# Mutating a nanobody against a CheY-like receiver domain

An isoleucine on one of the target's helices lies at the heart of this site, surrounded by side chains of the starting nanobody. The target is CheY, or a CheY-like receiver domain, from Algoriphagus. All structures and binding effects here are computed, and none has been tested experimentally.

Target sequence: MAIKRILILDDDPISILISKKRLEAEGILNDEIAYESFTDPKEAISFFQNREEENYYDFLLLDINMPEIDGFQFLNRIEPLKPKNLKVFLLSSSISPNHIEIATQYSLIKHQFTKPLDENNLRIFKTHFNME

Starting binder: EVQLVESGGGLVQPGGSLRLSCAASGRTYIIGTMGWFRQAPGQEREFVALIDWIDGGTDYSDSAKGRFTISRDNAKNTVYLQMNSLKPEDTGVYFCAAEKNYTGEFDYWGQGTQVTVSS

Computed backbone of the complex, before any changes:
């Protein structure tokens, strides 16, 4: 049986820590939930190329604004892998109409959240997280 | 613009049941997540239940689990909250809320419907 895993890709280690602490405070991230984080999109791409996707349900919190490879470019790199058991939740400092429109083109993207994760973001996240 | 209209509130005895409805309408309309919040006098508004409009996933507060069921009817643009085994602590105004454009924020709110659980 596959287990749940939370993944965070964000070039800012402070943003990763904040998101992790919010997930822990809500009881979403705990001893039963696997966890990985990445500050470098290239490392995350390699991770997705090699993951044992039949063993995990992956929930990726993905920063949009990263240098060199932004969040949408990252998705374009992993989409050809035809990933299974993956749901993506975008994070950004602000939500722009252009990003909302672009995000609709990706079936992997479930929601776009503004940093930092708040109570409503986490409740919405749980509607997807609790399905698995 | 989306408009949310709640109905189904009322007075019920402890142990009773009520079914709340929330009808959504609007010209151009995108719903990501919908749900219910409630507020008792002198208290902060609190989360009750959420449902994802597309995938049907749900989440409940601890006080709602096992007693309340959220559901949706996509054809009628309506969300329901079935409330069973009602307690006096469930008394309050129940608000329907909806997410705008999958943004993680509840921008749309109804006017609320009163639920009173009293002997």
């Amino acid at each position: 049986m596959a287990i749940k895993r939370i993944l965070i890709l964000d070039d800012d280690p402070i943003s990763i820590l904040i998101s992790k602490k919010r997930l822990e405070a809500e009881g979403i991230l705990n001893d039963e939930i696997a966890y990985e984080s990445f500050t470098d999109p290239k490392e995350a791409i390699s991770f997705f190329q090699n993951r044992e996707e039949e063993n995990y349900y992956d929930f990726l919190l993905l920063d949009i604004n990263m240098p060199e490879i932004d969040g949408f470019q990252f998705l374009n790199r992993i989409e050809p892998l035809k990933p299974k058991n993956l749901k993506v939740f975008l994070l950004s400092s602000s939500i722009s109409p252009n990003h909302i429109e672009i995000a609709t083109q990706y079936s992997l993207i479930k929601h776009q959240f503004t940093k930092p994760l708040d109570e409503n973001n986490l409740r919405i996240f749980k509607t997807h997280f609790n399905m698995e | 613009e989306v408009q949310l209209v709640e109905s189904g509130g009322g007075l019920v005895q402890p142990g009773g049941s009520l079914r709340l409805s929330c009808a959504a309408s609007g010209r151009t309309y995108i719903i990501g997540t919908m749900g219910w919040f409630r507020q008792a006098p002198g208290q902060e508004r609190e989360f009750v239940a959420l449902i994802d409009w597309i995938d049907g996933g749900t989440d409940y507060s601890d006080s709602a689990k096992g007693r309340f069921t959220i559901s949706r009817d996509n054809a009628k643009n309506t969300v329901y909250l079935q409330m069973n085994s009602l307690k006096p602590e469930d008394t309050g105004v129940y608000f329907c809320a909806a997410e705008k454009n999958y943004t993680g924020e509840f921008d749309y709110w109804g006017q609320g419907t009163q639920v009173t659980v009293s002997s």

Numbering runs sequentially along each chain, without an antibody scheme, and that target isoleucine is Ile124. Every mutation is in the binder, whose binding loops are CDR1, CDR2 and CDR3.

## Trial 1: Ser105 and Trp106

Problem: Are serine in place of Glu105 and tryptophan in place of Phe106 favourable for binding?

Solution: No, they are predicted to be highly unfavourable. In the starting CDR3, Phe106 rests against target Asn120 and Ile124, while Glu105 has no steady partner. Tryptophan may be too bulky, but the variant cannot be placed reliably on the target.

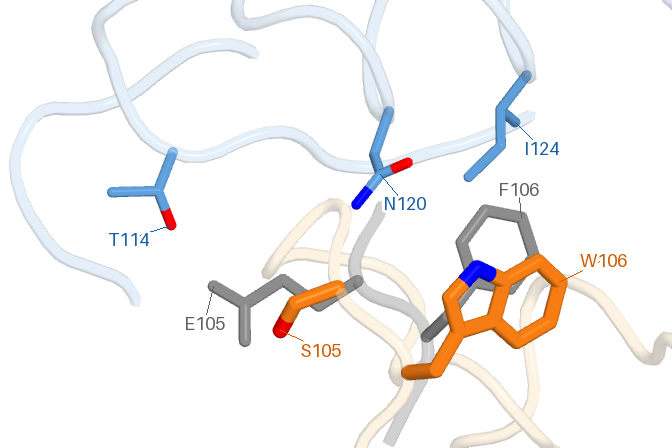
Tryptophan in place of Phe106 and serine in place of Glu105, with old side chains gray, new ones orange, and target Thr114, Asn120 and Ile124 blue. These views use one predicted model apiece and draw its polar contacts as dashes; only those that persist from model to model count as bonds in the text.

## Trial 2: Glu52 and Val99

Problem: Would glutamate in place of Asp52 and valine in place of Glu99 help or hurt the interaction?

Solution: Hurt, and badly, by prediction. Asp52 and Glu99 hydrogen-bond to target His128 and His111, respectively. No convincing complex emerges, perhaps because valine's side chain cannot hydrogen-bond and the longer glutamate overshoots.

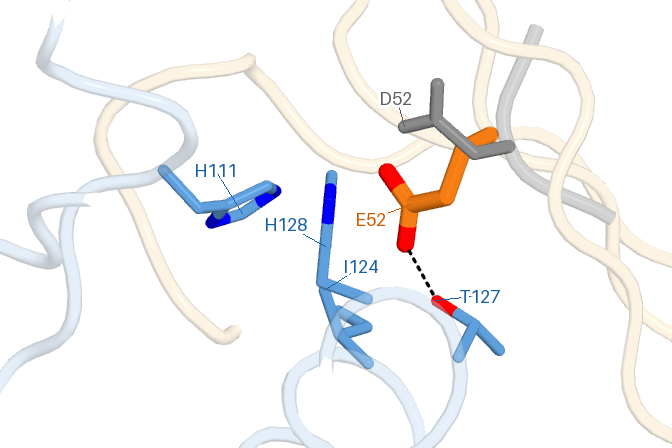
Glutamate in place of Asp52, with target His111, Ile124, Thr127 and His128.

## Trial 3: Glu55 and Leu106

Problem: Would glutamate in place of Asp55 and leucine in place of Phe106 hurt how this binder sticks?

Solution: No, they are expected to help greatly. Asp55 forms a salt bridge with target Lys110 and touches Met131. Glu55 keeps both contacts, adding a salt bridge to target Lys87 and a hydrogen bond to His128, plausibly through its longer reach. Leu106 still meets target Asn120, although it and binder Leu50 lose contact with Ile124. Neither mutation is tested alone, and both carry forward.

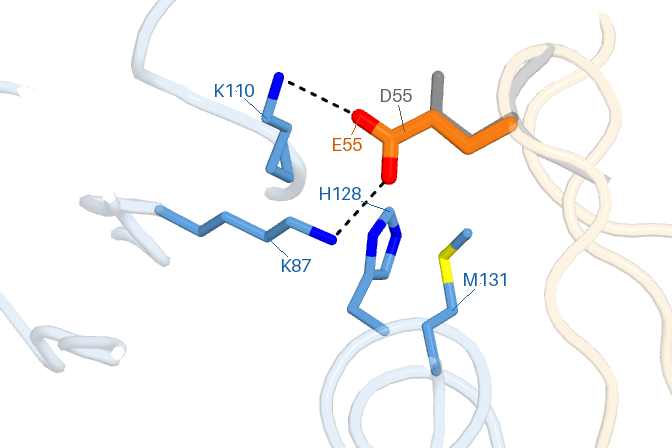
Glutamate in place of Asp55, with target Lys87, Lys110, His128 and Met131.

## Trial 4: Gln50 and Leu57

Problem: Are glutamine in place of Leu50 and leucine in place of Gly57 bad news for binding?

Solution: Yes, the prediction falls far below the best design so far. Leu50 leans on target Arg123, and Gly57 grazes target Thr127 and Met131. The variant's placement is uncertain, but glutamine may weaken nonpolar packing and leucine may crowd CDR2.

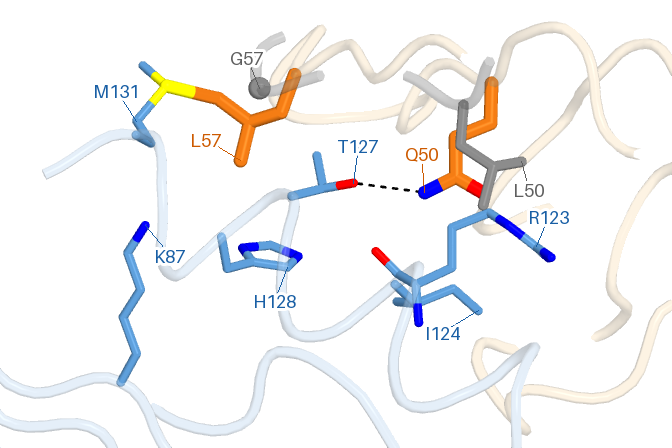
Glutamine in place of Leu50 and leucine in place of Gly57, with target Arg123, Thr127 and Met131.

## Trial 5: Glu59 and Ala104

Problem: Do glutamate in place of Asp59 and alanine in place of Gly104 leave affinity intact?

Solution: No, predicted affinity drops sharply. Glu59 stays against target Lys126, gaining a salt bridge there and a hydrogen bond to Asn130. Ala104 touches target Phe113 and Asn121 but loses glycine's backbone hydrogen bonds to Gln112 and Asn121. Its methyl group may displace the backbone, outweighing the gains.

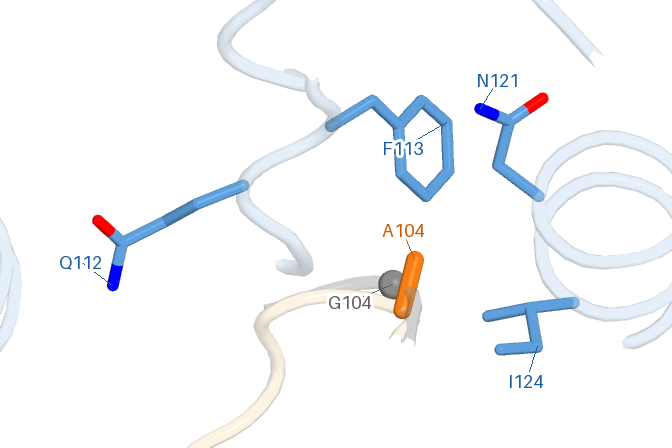
Alanine in place of Gly104, with target Gln112, Phe113 and Asn121.

## Trial 6: Ile33 and Thr52

Problem: Would isoleucine in place of Thr33 and threonine in place of Asp52 compromise the binder's hold?

Solution: Yes, severely, the modelling suggests. Thr33, in CDR1, sits against target Ile124, and Asp52 bonds to target His128. Crowding or a lost hydrogen bond could be responsible, though there is no dependable structure to check.

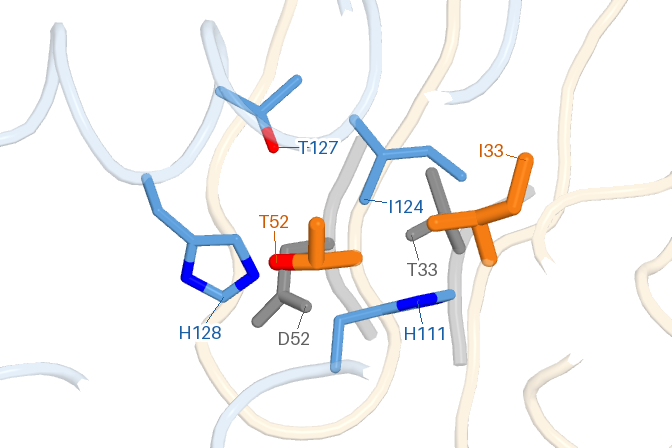
Isoleucine in place of Thr33 and threonine in place of Asp52, with target Ile124 and His128.

## Trial 7: Glu57 and Gln102

Problem: Could you say whether glutamate in place of Gly57 and glutamine in place of Tyr102 favour binding?

Solution: They are computed to be strongly unfavourable. Tyr102 lies against target His111 and pairs its backbone with Gln112, on a strand. Losing the ring, or enlarging the lightly contacting Gly57, may explain why no trustworthy complex appears.

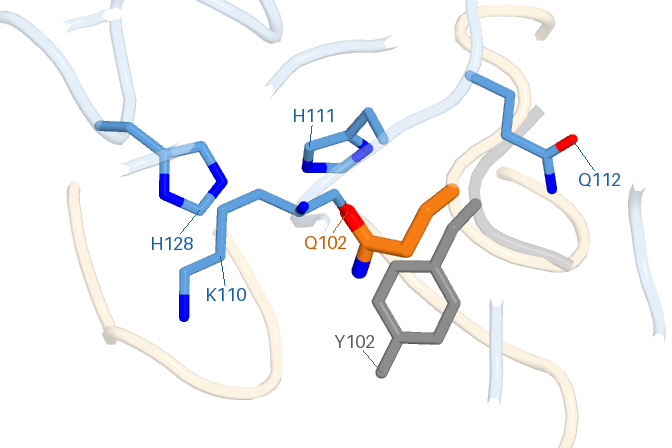
Glutamine in place of Tyr102, overlaid on the earlier pose, with target His111 and Gln112.

## Trial 8: Arg99 and Thr102

Problem: Would arginine in place of Glu99 and threonine in place of Tyr102 help or hurt?

Solution: Hurt, with a large predicted loss. Both original residues contact target His111. Reversing a charge and removing a ring plausibly disrupts that patch, although the new arrangement is unresolved.

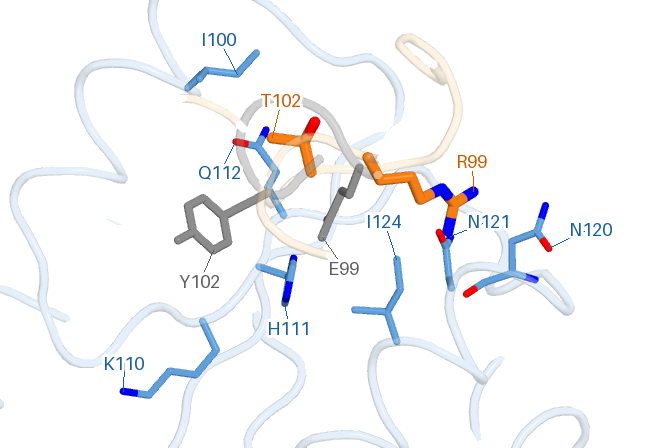
Arginine in place of Glu99 and threonine in place of Tyr102, with target His111, Gln112 and Ile124.

## Trial 9: Ser99 and His106

Problem: Would serine in place of Glu99 and histidine in place of Leu106 hurt how the binder sticks?

Solution: Yes, they are predicted to hurt greatly. His106 adds a hydrogen bond to its contact with target Asn120, but the short Ser99 only brushes target His111 and Ile124. Binder Tyr102 also loses its backbone bond to target Gln112. New packing elsewhere apparently cannot compensate.

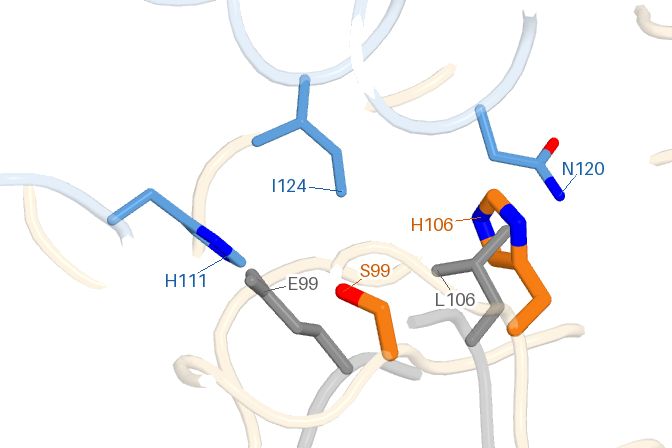
Serine in place of Glu99 and histidine in place of Leu106, with target His111, Asn120 and Ile124.

## Trial 10: Leu99 and Asn103

Problem: Are leucine in place of Glu99 and asparagine in place of Thr103 bad news for binding?

Solution: Yes, very bad news in the model. Leu99 still touches target Ile124 but loses the hydrogen bond to His111. Asn103 trades threonine's packing against target Ile95 and Ile100 for backbone bonds to His111 and Gln112. Together they seem to unsettle the fit, since binder Thr33, Asn101 and Tyr102 also lose contacts.

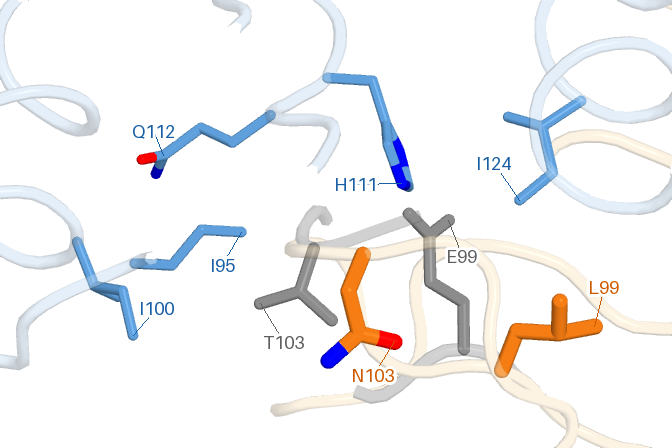
Leucine in place of Glu99 and asparagine in place of Thr103, with target Ile95, Ile100 and His111.

## Trial 11: Leu55 and Val57

Problem: Do leucine in place of Glu55 and valine in place of Gly57 leave affinity intact?

Solution: No, computed affinity falls steeply. Leucine cannot reproduce Glu55's salt bridges to target Lys87 and Lys110, and valine may not fit where glycine does. Without a reliable complex, both explanations are tentative.

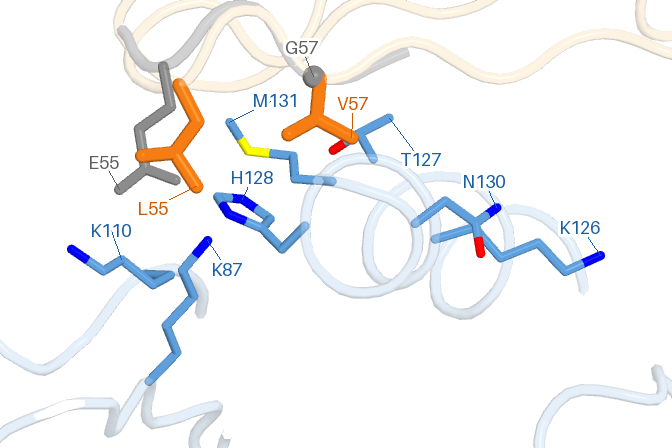
Leucine in place of Glu55 and valine in place of Gly57, overlaid on the earlier pose, with target Lys87, Lys110 and Met131.

## Trial 12: Ile50 and Thr54

Problem: Would isoleucine in place of Leu50 and threonine in place of Ile54 compromise the hold?

Solution: Unlikely; the hold is predicted to tighten. Ile50 rests on target Arg123 just as leucine does, and neither residue at binder position 54 has a steady partner, so the contacts do not explain the gain. Both CDR2 mutations join the best design so far.

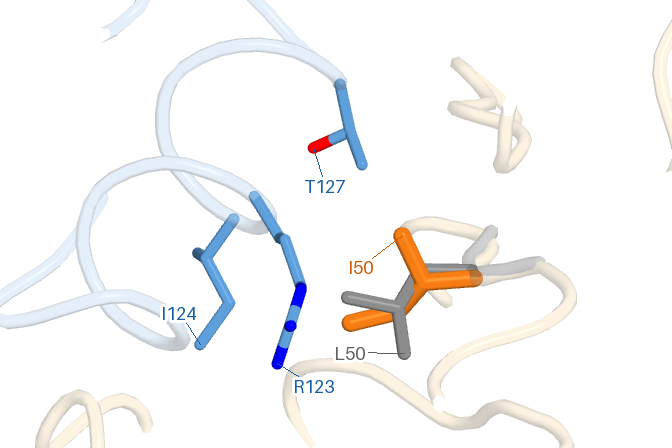
Isoleucine in place of Leu50, with target Arg123, Ile124 and Thr127.

## Trial 13: Glu33 and Leu59

Problem: Are glutamate in place of Thr33 and leucine in place of Asp59 favourable for binding?

Solution: No, the prediction is much worse. Thr33 touches target Ile124, and Asp59 now forms a salt bridge with target Lys126. The variant finds no clear position, possibly because it brings charge to a nonpolar contact while removing that bridge.

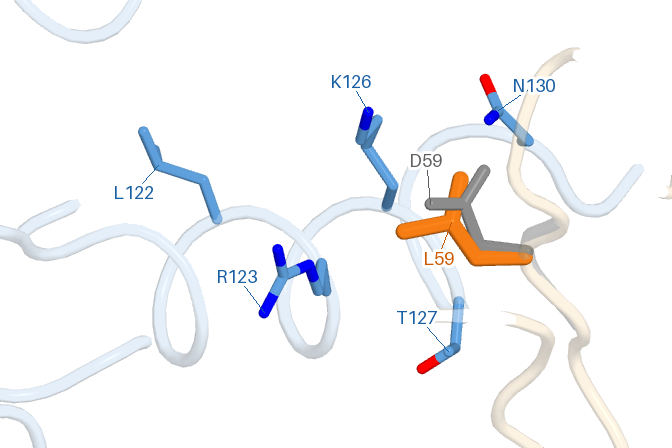
Leucine in place of Asp59, overlaid on the earlier pose, with target Lys126 and Asn130.

## Trial 14: Phe99 and Asp105

Problem: Would phenylalanine in place of Glu99 and aspartate in place of Glu105 help or hurt?

Solution: They are expected to hurt a great deal. Phe99 lies against target Asn120 and Ile124 but gives up the His111 hydrogen bond, and binder Tyr102 loses its hold on target His111 and Gln112. Asp105, like Glu105, stays near target Asp118, so any repulsion probably persists.

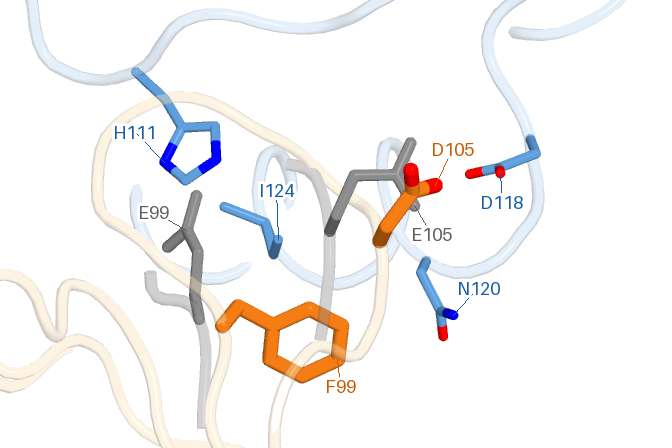
Phenylalanine in place of Glu99 and aspartate in place of Glu105, with target His111, Asp118 and Ile124.

## Trial 15: Asn33 and Asp99

Problem: Would asparagine in place of Thr33 and aspartate in place of Glu99 hurt how the binder sticks?

Solution: Yes, the predicted harm is large. Asparagine may suit target Ile124 less well than threonine, and aspartate may be too short to keep glutamate's bond to target His111. The modelled complex is too uncertain to confirm either idea.

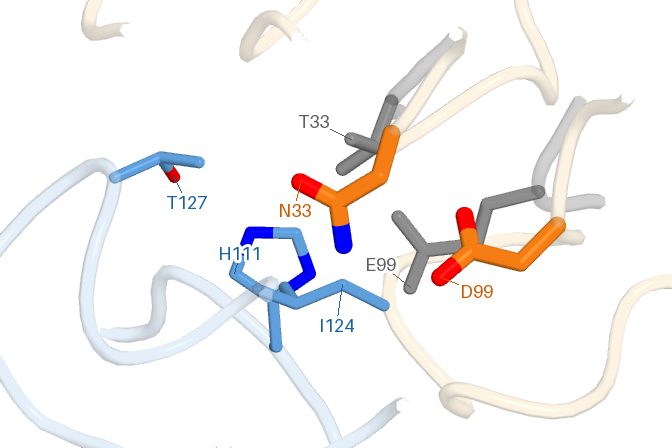
Asparagine in place of Thr33 and aspartate in place of Glu99, overlaid on the earlier pose, with target His111 and Ile124.

## What this target wants

The overall best design comes from trial 12. It carries Ile50, Thr54, Glu55 and Leu106, and is predicted to bind far better than the start.

Final binder: EVQLVESGGGLVQPGGSLRLSCAASGRTYIIGTMGWFRQAPGQEREFVAIIDWTEGGTDYSDSAKGRFTISRDNAKNTVYLQMNSLKPEDTGVYFCAAEKNYTGELDYWGQGTQVTVSS

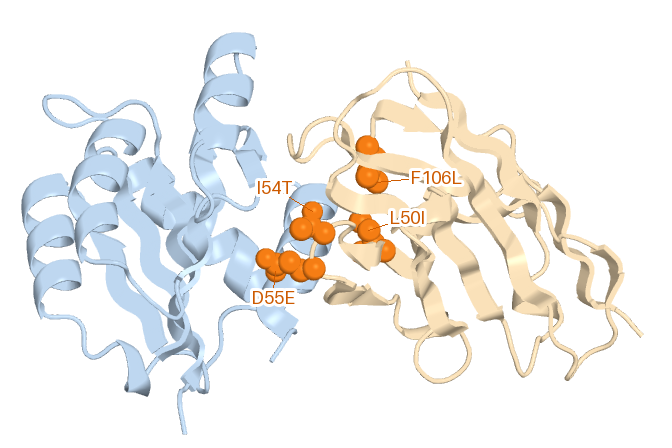
The final complex, with the target pale blue, the binder pale orange and the mutated side chains as orange spheres.

The predictions favour an acidic CDR2, with Glu55 reaching target Lys87 and Lys110, Asp52 bonding to target His128, and Asp59 pairing with target Lys126. They also favour modestly sized side chains along the helix, where binder Thr33, Ile50 and Leu106 meet target Ile124, Arg123 and Asn120, respectively. Framework Phe47 also touches that arginine.

In CDR3, they favour Glu99 and the Tyr102 ring against target His111, Thr103 against target Ile95 and Ile100, and backbone bonds from Tyr102 and Gly104 to target Gln112.

They argue against removing these acids, enlarging binder Gly57 or Gly104, and replacing Thr33 or Glu99. Because every trial pairs its mutations, each preference for a single position remains an inference.